Target, enamine/imine deaminase: MSSELKKLGGSKRFSAIAIHNDVVHLAGQVSQLVEGDITEQSKDVFAKVDSLLAEAGTTRENVFSVQIWLADMREYDEMNKVWDAWVADLNAAPTRVCVEARMAKPHYKIEVLVLAAL

Starting nanobody, numbered sequentially along the chain: QVQLQESGGGLVQAGGSLRLSCAASGSISFAATMGWYRQAPGKQRELLASIFGTTNPRYADSVKDRFTISRDNAKNTVYLQINSLKPEDTAVYYCNSDDGGYYDDDDNYWGQGTQVTVSS

Modelled complex:
């Protein structure tokens, strides 16, 4: 077990990835889309998560915790259609919480925070 | 600090193609979203394409069948292939790097632009 702390892909304010004790921590992910419904933004966010997991040296199979913020909980069922597809091939889905929050920019409909095993 | 420099613009006949390049003066973060924008005289700057990583491109509907963004992290370079050019594509094309932060003031970089002129 490695106790080394790694921080990767940093901006001045935060890192995109941190790895400690074989746990991968991703920064919160929002969509690249300025315009896009909850389905389009959710697909984009989970694609970004997959790219960051690969950069960290792990995969979707090793995700064990996901926190989801929605701008509008009335869109929960539509977001879940994308989520269900994203976890469909996993042996078991990760733990999850989904709540409503006002995010940093008004066009963000979803933000996702992911923890994975290395 | 990252500085971005666009190249590959020029004068081209309608129906032609150009490949725009955006070279960075330092390592571009793998977590940065790279984008191409354009601005025609009297118009607002518009987003044409963006890419996160090397495999997650997004396109404006107006260009999705004609433009292709790609990114080579080893060369610190982002490309925009622009095909089937029309006179209305005439504009200054800008490269952008956005590190995706909630507070993007210090991590949002722009090039100086490259002129694309499409003659009929």
């Amino acid at each position: 077990m490695s106790s080394e702390l790694k921080k990767l892909g940093g901006s001045k304010r935060f890192s995109a990835i941190a790895i400690h004790n074989d746990v991968v921590h991703l920064a919160g992910q929002v969509s690249q889309l300025v315009e896009g419904d909850i389905t389009e933004q959710s697909k984009d966010v989970f694609a970004k998560v997959d790219s960051l997991l690969a950069e960290a040296g792990t995969t979707r199979e090793n995700v064990f915790s996901v926190q989801i913020w929605l701008a509008d909980m009335r869109e929960y069922d539509e977001m879940n259609k994308v989520w269900d597809a994203w976890v469909a091939d996993l042996n078991a889905a990760p733990t999850r919480v989904c709540v409503e929050a006002r995010m940093a920019k008004p066009h963000y409909k979803i933000e996702v925070l992911v923890l994975a095993a290395l | 600090q990252v500085q971005l420099q666009e190249s590959g613009g020029g004068l081209v006949q309608a129906g032609g193609s150009l490949r725009l390049s955006c070279a960075a003066s330092g390592s571009i973060s793998f977590a940065a979203t790279m984008g191409w924008y354009r601005q025609a005289p009297g118009k607002q700057r518009e987003l044409l394409a963006s890419i996160f990583g090397t495999t997650n491109p997004r396109y404006a509907d107006s260009v999705k069948d004609r433009f292709t963004i790609s990114r080579d992290n080893a060369k610190n370079t982002v490309y925009l292939q622009i095909n089937s050019l029309k006179p209305e594509d005439t504009a200054v094309y800008y490269c952008n790097s956005d590190d995706g932060g909630y507070y993007d003031d210090d991590d949002n970089y722009w090039g100086q632009g490259t002129q694309v002129t499409v003659s009929s």

All structures here are computed models, so every effect on binding is a prediction, not a measurement.

## Round 1: F30Y+D107E

Binder F30, in CDR1, sits against target L8, G9, I17, L52 and E55; D107, in CDR3, grazes target S11 and K12. The predicted call on F30Y+D107E: reduced binding.

Y30 gains a backbone hydrogen bond to target G9 but loses I17 and L52, and E107 finds no lasting partner. The added hydroxyl may suit this hydrophobic patch poorly, though neither replacement is tested alone.

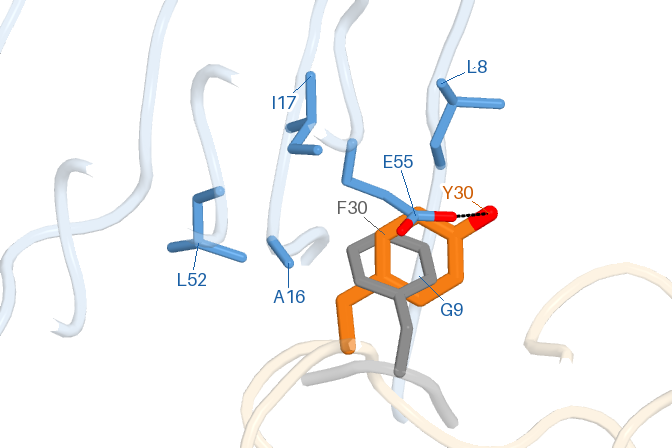
Binder F30Y near target L8, G9, I17, L52 and E55, with the old side chain gray, the new one orange and target residues blue. Throughout, dashed lines are the polar contacts of just the one model drawn; the discussion ignores those that don't recur across predictions.

## Round 2: D99A+D106R

In CDR3, D99 brushes target S11 and D106 has no consistent contact. For the D99A+D106R variant, predicted binding persists unchanged.

A99 still brushes target S11 and R106 stays unengaged. Both positions seem too peripheral for their charges to matter much.

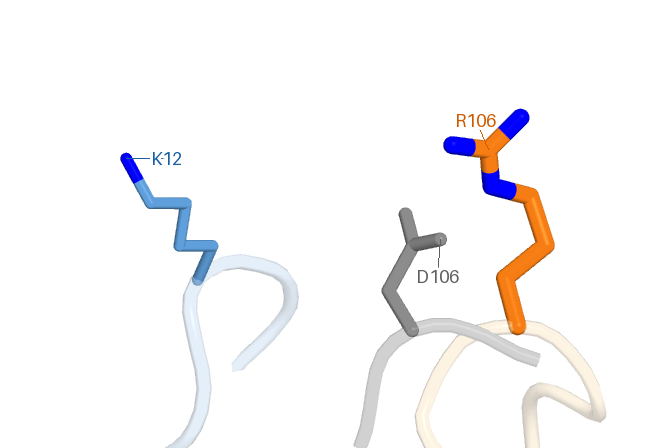
Binder D106R with target K12.

## Round 3: G100S

Binder G100 lightly touches target F14. The modeled complex suggests that G100S, versus the parent sequence, does not change binding.

S100 skims target S11 and F14, and binder D106 gains a salt bridge to target R13 without evident benefit. There appears to be room for a small side chain here.

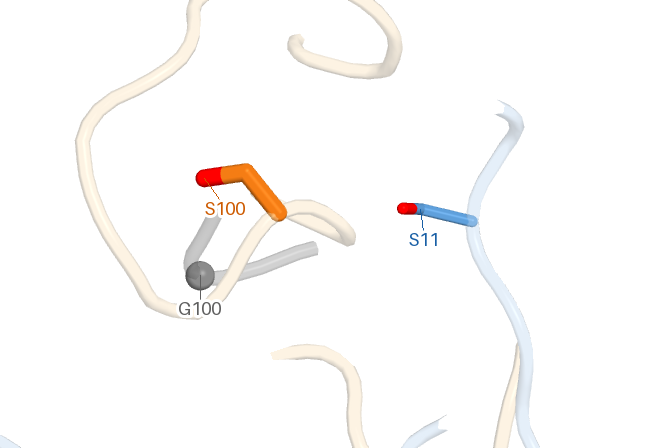
Binder G100S with target S11.

## Round 4: R58N

R58, in CDR2, lies against target L33 and D44 and forms a salt bridge with the latter. The predicted call on R58N: no real effect on binding.

N58 keeps only the contact with target L33. The salt bridge seems dispensable, perhaps because pairing the charges hardly repays the cost of taking them out of water.

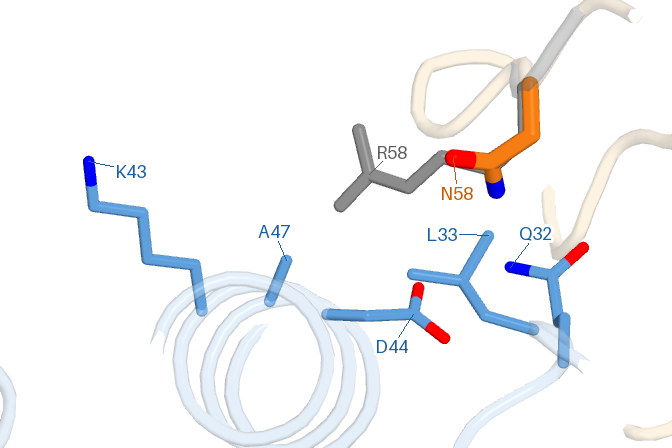
Binder R58N with target Q32, L33 and D44.

## Round 5: N56L

Binder N56 rests on A47 in a target helix. For the N56L variant, binding is expected to stay about the same.

L56 reaches target A47 and K48, and its backbone hydrogen-bonds to target Q32. The contacts do not explain why this brings no gain.

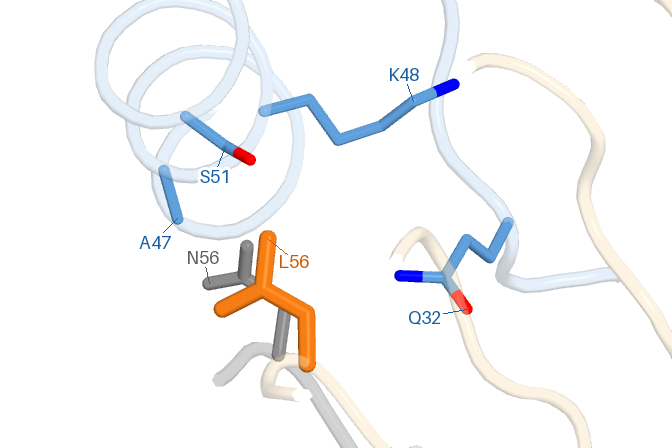
Binder N56L with target Q32, A47 and K48.

## Round 6: A31G

Binder A31 makes glancing contact with target G9, A16 and L52. The model suggests that A31G loosens binding relative to the parent sequence.

G31 no longer reaches target G9, and binder S50 loses its hydrogen bond to target Q32. Glycine may make CDR1 more flexible right beside F30.

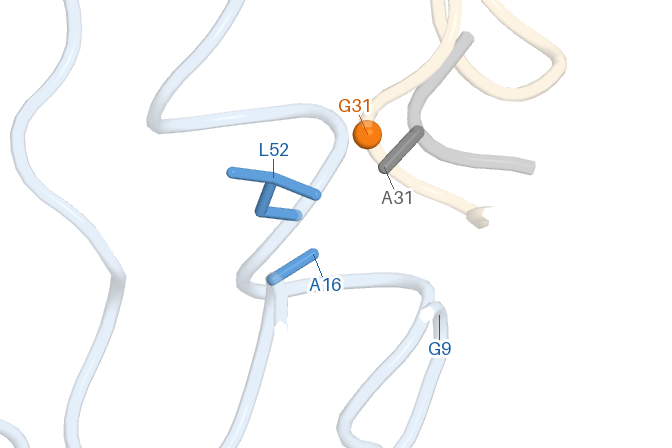
Binder A31G with target G9, A16 and L52.

## Round 7: F30Y+D107W

Binder F30 occupies the patch around target L8, I17 and L52, while binder D107 skims target S11 and K12. The prediction for F30Y+D107W: reduced binding.

The nanobody shifts. Y30 touches target L8, G9, A16 and I17, with a backbone hydrogen bond to G9, but leaves L52 and E55. W107 settles on nothing. Both tyrosine variants lose target L52, which points toward F30Y as the cause, although both also replace binder D107.

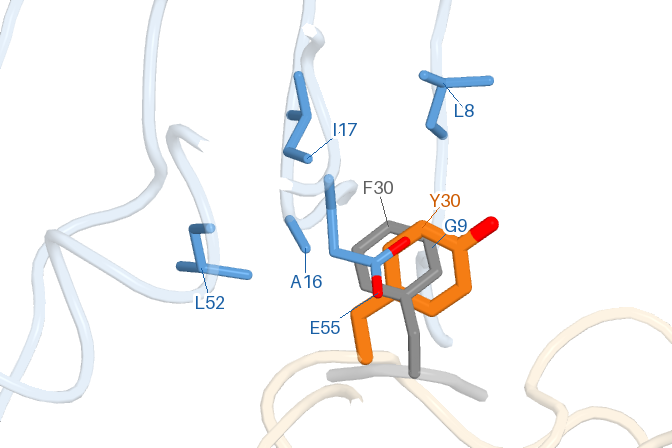
Binder F30Y with target L8, G9, A16, I17, L52 and E55.

## Round 8: F30S+R58W

Binder F30 covers target L8, I17 and L52, and binder R58 meets target L33 and D44. For the F30S+R58W variant, predicted binding deteriorates sharply.

The model cannot place the nanobody reliably, so there are no contacts to read. Serine would leave the hydrophobic patch uncovered, and tryptophan might crowd CDR2; either could contribute.

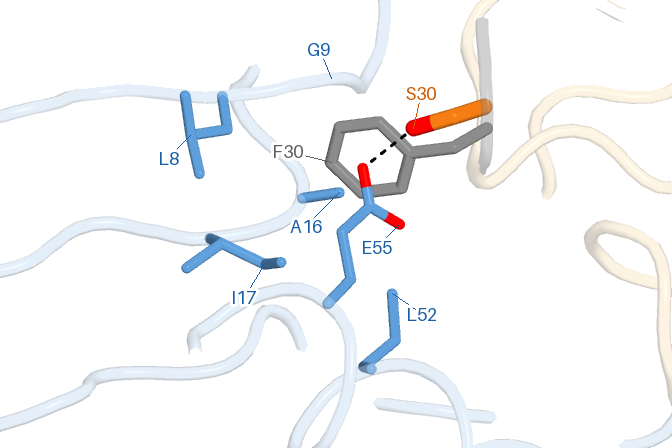
Binder F30S with target L8, I17, L52 and E55.

## Round 9: S50Q+I51S

Binder S50 hydrogen-bonds to target Q32, which binder I51 just grazes. The modeled complex suggests that S50Q+I51S leaves binding level with the parent sequence.

Q50 only brushes target Q32 and L33, and binder S51 is out of contact. New interactions may compensate: binder T54 makes a backbone hydrogen bond to target S51, and binder T55 leans on target A47.

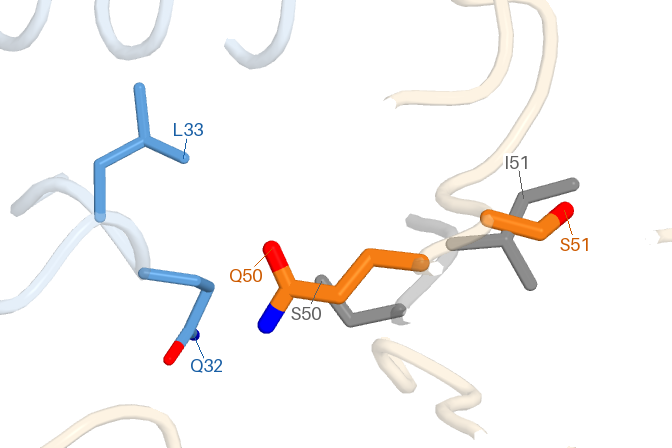
Binder S50Q+I51S with target Q32 and L33.

## Round 10: T33R+D105E

Binder T33 rests against target Q32, and binder D105 has no regular partner. The predicted call on T33R+D105E: weaker binding.

R33 hydrogen-bonds to target Q32 and forms a salt bridge with target D44, while E105 pairs with target K105. However, binder S50 loses its bond to Q32. The long arginine may disturb the fit around that glutamine, though its effect is not isolated.

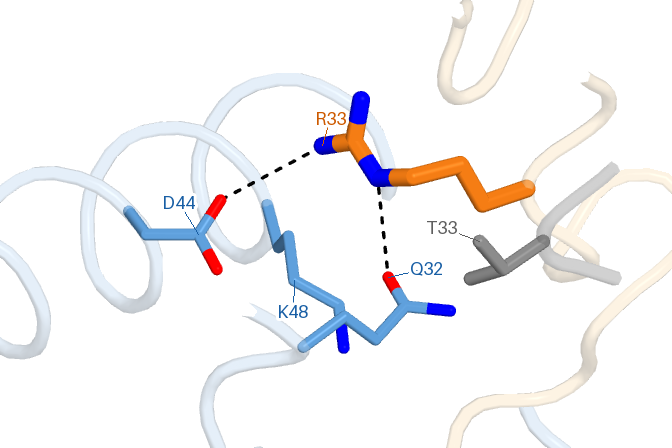
Binder T33R with target Q32, D44 and K48.

## Round 11: R58I+Y102S

Binder R58 contacts target L33 and pairs with D44; binder Y102 touches and hydrogen-bonds to target E111. For the R58I+Y102S variant, binding is predicted to improve.

I58 lies against target Q32, L33 and D44, and S102 makes a backbone hydrogen bond to target K105. CDR2 closes around target Q32, adding contact from S50 and backbone hydrogen bonds from I51 and F52. A compact hydrophobic residue may seat CDR2 better, and a smaller one may free CDR3, but the credit cannot be divided. Both replacements enter the parent sequence.

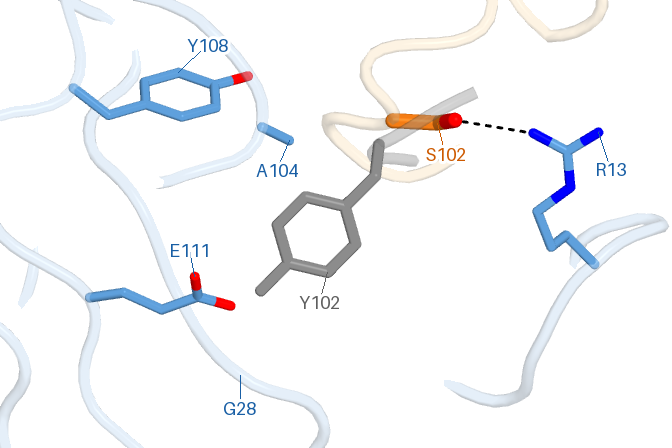
Binder Y102S with target R13, G28, A104, Y108 and E111.

## Round 12: F52L+G101N

Binder F52 lies along target helix residues K48, S51 and L52, its backbone bonded to target Q32. Binder G101 makes a backbone hydrogen bond to target Y108. The model suggests that F52L+G101N loosens binding versus the new parent sequence.

Binder L52 stays on the helix, but its backbone bonds to target S51 instead. N101 touches target F14 and hydrogen-bonds to target K48 and the G28 backbone. Meanwhile binder S50 loses target Q32, and binder F30 loses target L52. These losses probably outweigh the gains, whichever replacement causes them.

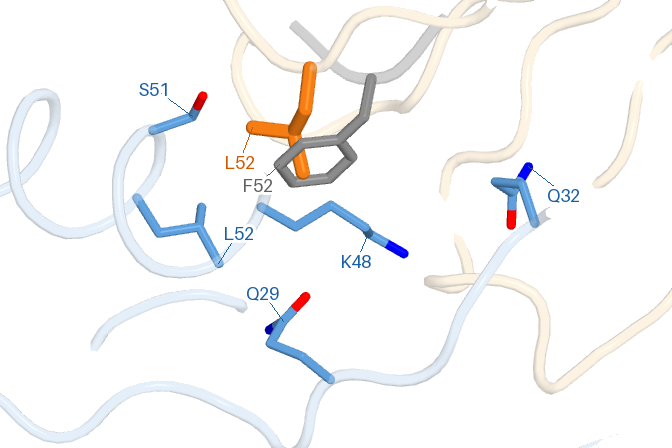
Binder F52L with target Q32, K48, S51 and L52.

## Round 13: F52R

The ring of binder F52 covers target K48, S51 and L52. The predicted call on F52R: greatly reduced binding.

No dependable docking arrangement emerges. Arginine would put a positive charge beside target K48 and remove an aromatic face from the helix, a plausible reason for so large a loss.

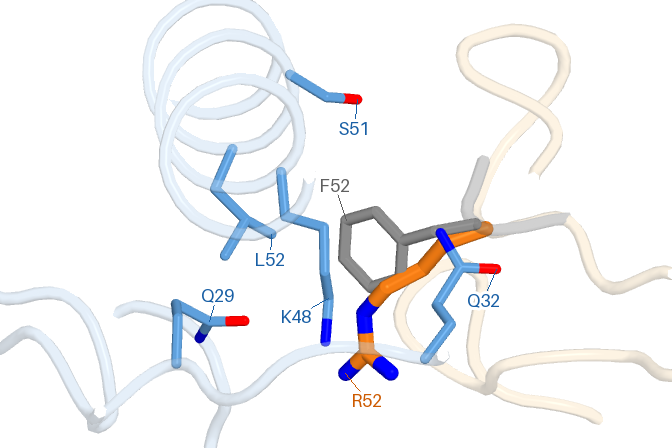
Binder F52R laid onto the parent sequence's pose, with target Q32, K48, S51 and L52.

## Round 14: S50Q

Binder S50 nestles against target Q32 and hydrogen-bonds to it. For the S50Q variant, modeled binding deteriorates.

Q50 hardly reaches target Q32, which also loses its backbone hydrogen bonds from binder I51, F52 and N56. The longer side chain likely pries CDR2 away. It was tolerated in round 9, but alongside I51S and before CDR2 had closed around Q32.

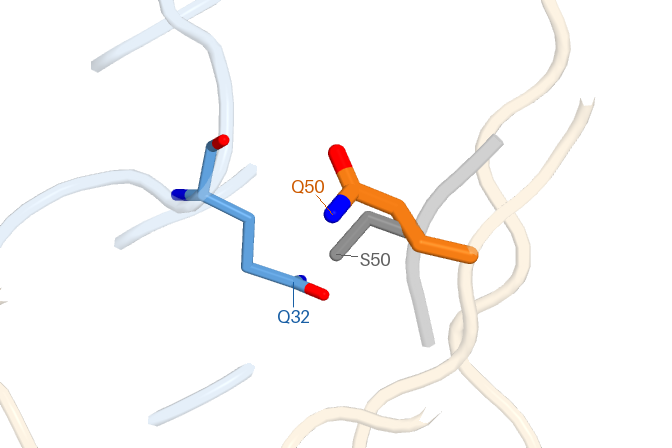
Binder S50Q with target Q32.

## Round 15: S102G

Binder S102 makes a backbone hydrogen bond to target K105. The modeled complex suggests that S102G, versus the parent sequence, tightens binding.

The G102 backbone bonds to target Y108 instead. Binder Y103 gains contact with target E111 and a hydrogen bond to the target G28 backbone, and binder D105 forms a salt bridge with target K105. Glycine probably allows a loop shape that positions its neighbors better. S102G is carried forward with R58I.

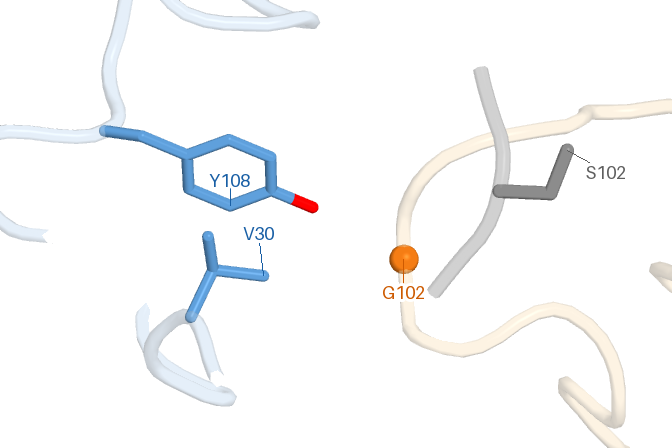
Binder S102G with target V30 and Y108, the old binder laid onto the new pose.

## Round 16: F30I

Binder F30 still spans target L8, G9, I17, L52 and E55. The prediction for F30I: reduced binding.

I30 retains only target E55. New contacts from binder S29 to target G10 and from binder D107 to target S11 do not make up the difference. Hydrophobicity alone seems insufficient without the reach and flat face of a phenyl ring.

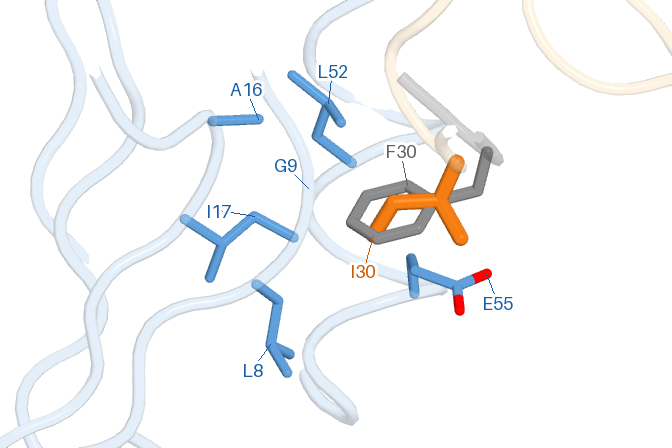
Binder F30I with target L8, G9, I17, L52 and E55.

## Round 17: I58N

Binder I58 sits against target Q32 and L33. For the I58N variant, binding is expected to deteriorate.

N58 keeps target L33 and hydrogen-bonds to D44 but gives up Q32. Since asparagine matched arginine in round 4, nonpolar contact here seems more useful than polar pairing with target D44.

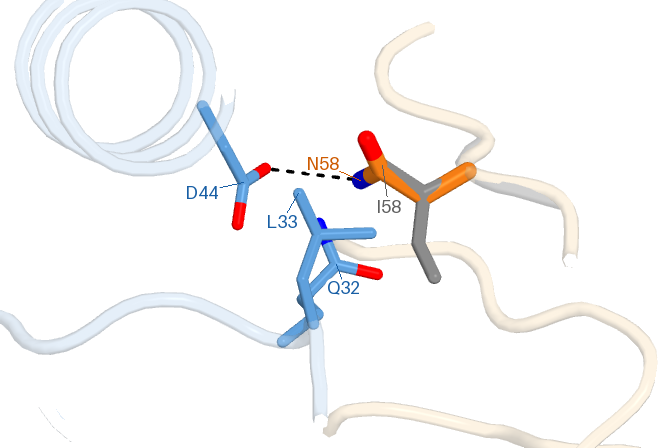
Binder I58N with target Q32, L33 and D44.

## Round 18: G100F+D105Y

Binder G100 grazes target S11 and F14, and binder D105 forms a salt bridge with target K105. The model suggests that G100F+D105Y loosens binding relative to the parent sequence.

F100 presses on target S11 and F14, Y105 only brushes target K105, and binder Y103 loses its bond to target G28. The missing salt bridge, added bulk in CDR3, or both may be responsible.

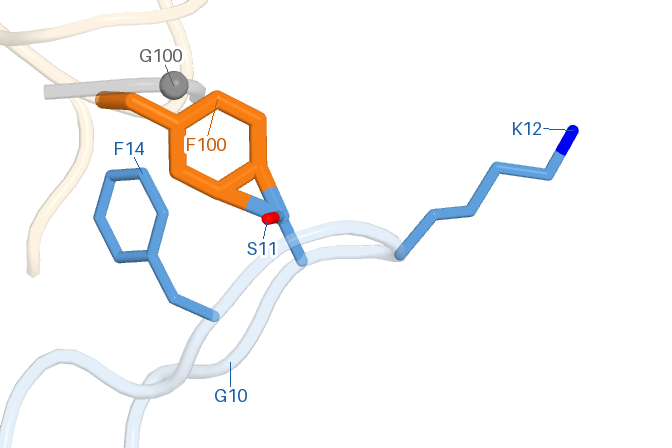
Binder G100F with target G10, S11, K12 and F14.

## What the target wants

The best design carries R58I+Y102G and is predicted to bind far better than the starting nanobody, with moderate confidence in the modeled interface.

Final sequence: QVQLQESGGGLVQAGGSLRLSCAASGSISFAATMGWYRQAPGKQRELLASIFGTTNPIYADSVKDRFTISRDNAKNTVYLQINSLKPEDTAVYYCNSDDGGGYDDDDNYWGQGTQVTVSS

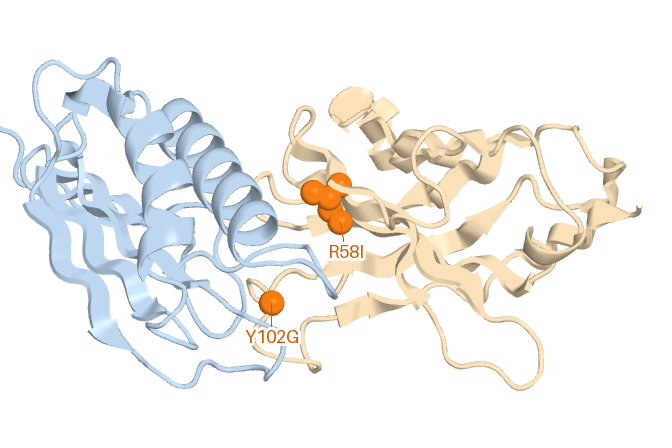
The whole final complex, target pale blue and binder pale orange, with the changes R58I+Y102G as orange spheres.

The predictions favor phenylalanine at binder positions 30 and 52, the first covering target L8, I17 and L52, the second lying along the target helix at K48, S51 and L52. Beside F30, alanine at 31 is preferred to glycine. Around target Q32, they favor a close fit: small S50, compact T33 and hydrophobic I58, with the CDR2 backbone supplying hydrogen bonds.

In CDR3, they favor glycine at 102, which appears to help Y103 reach target G28 and E111. Acidic D104 and D105 on the binder complement target R13 and K105.

The predictions argue against replacing either phenylalanine, especially with a positive charge at 52, and against crowding target Q32. Extra salt bridges or hydrogen bonds bring no reliable gain in predicted binding, particularly when the aromatic contacts or the fit around Q32 suffer.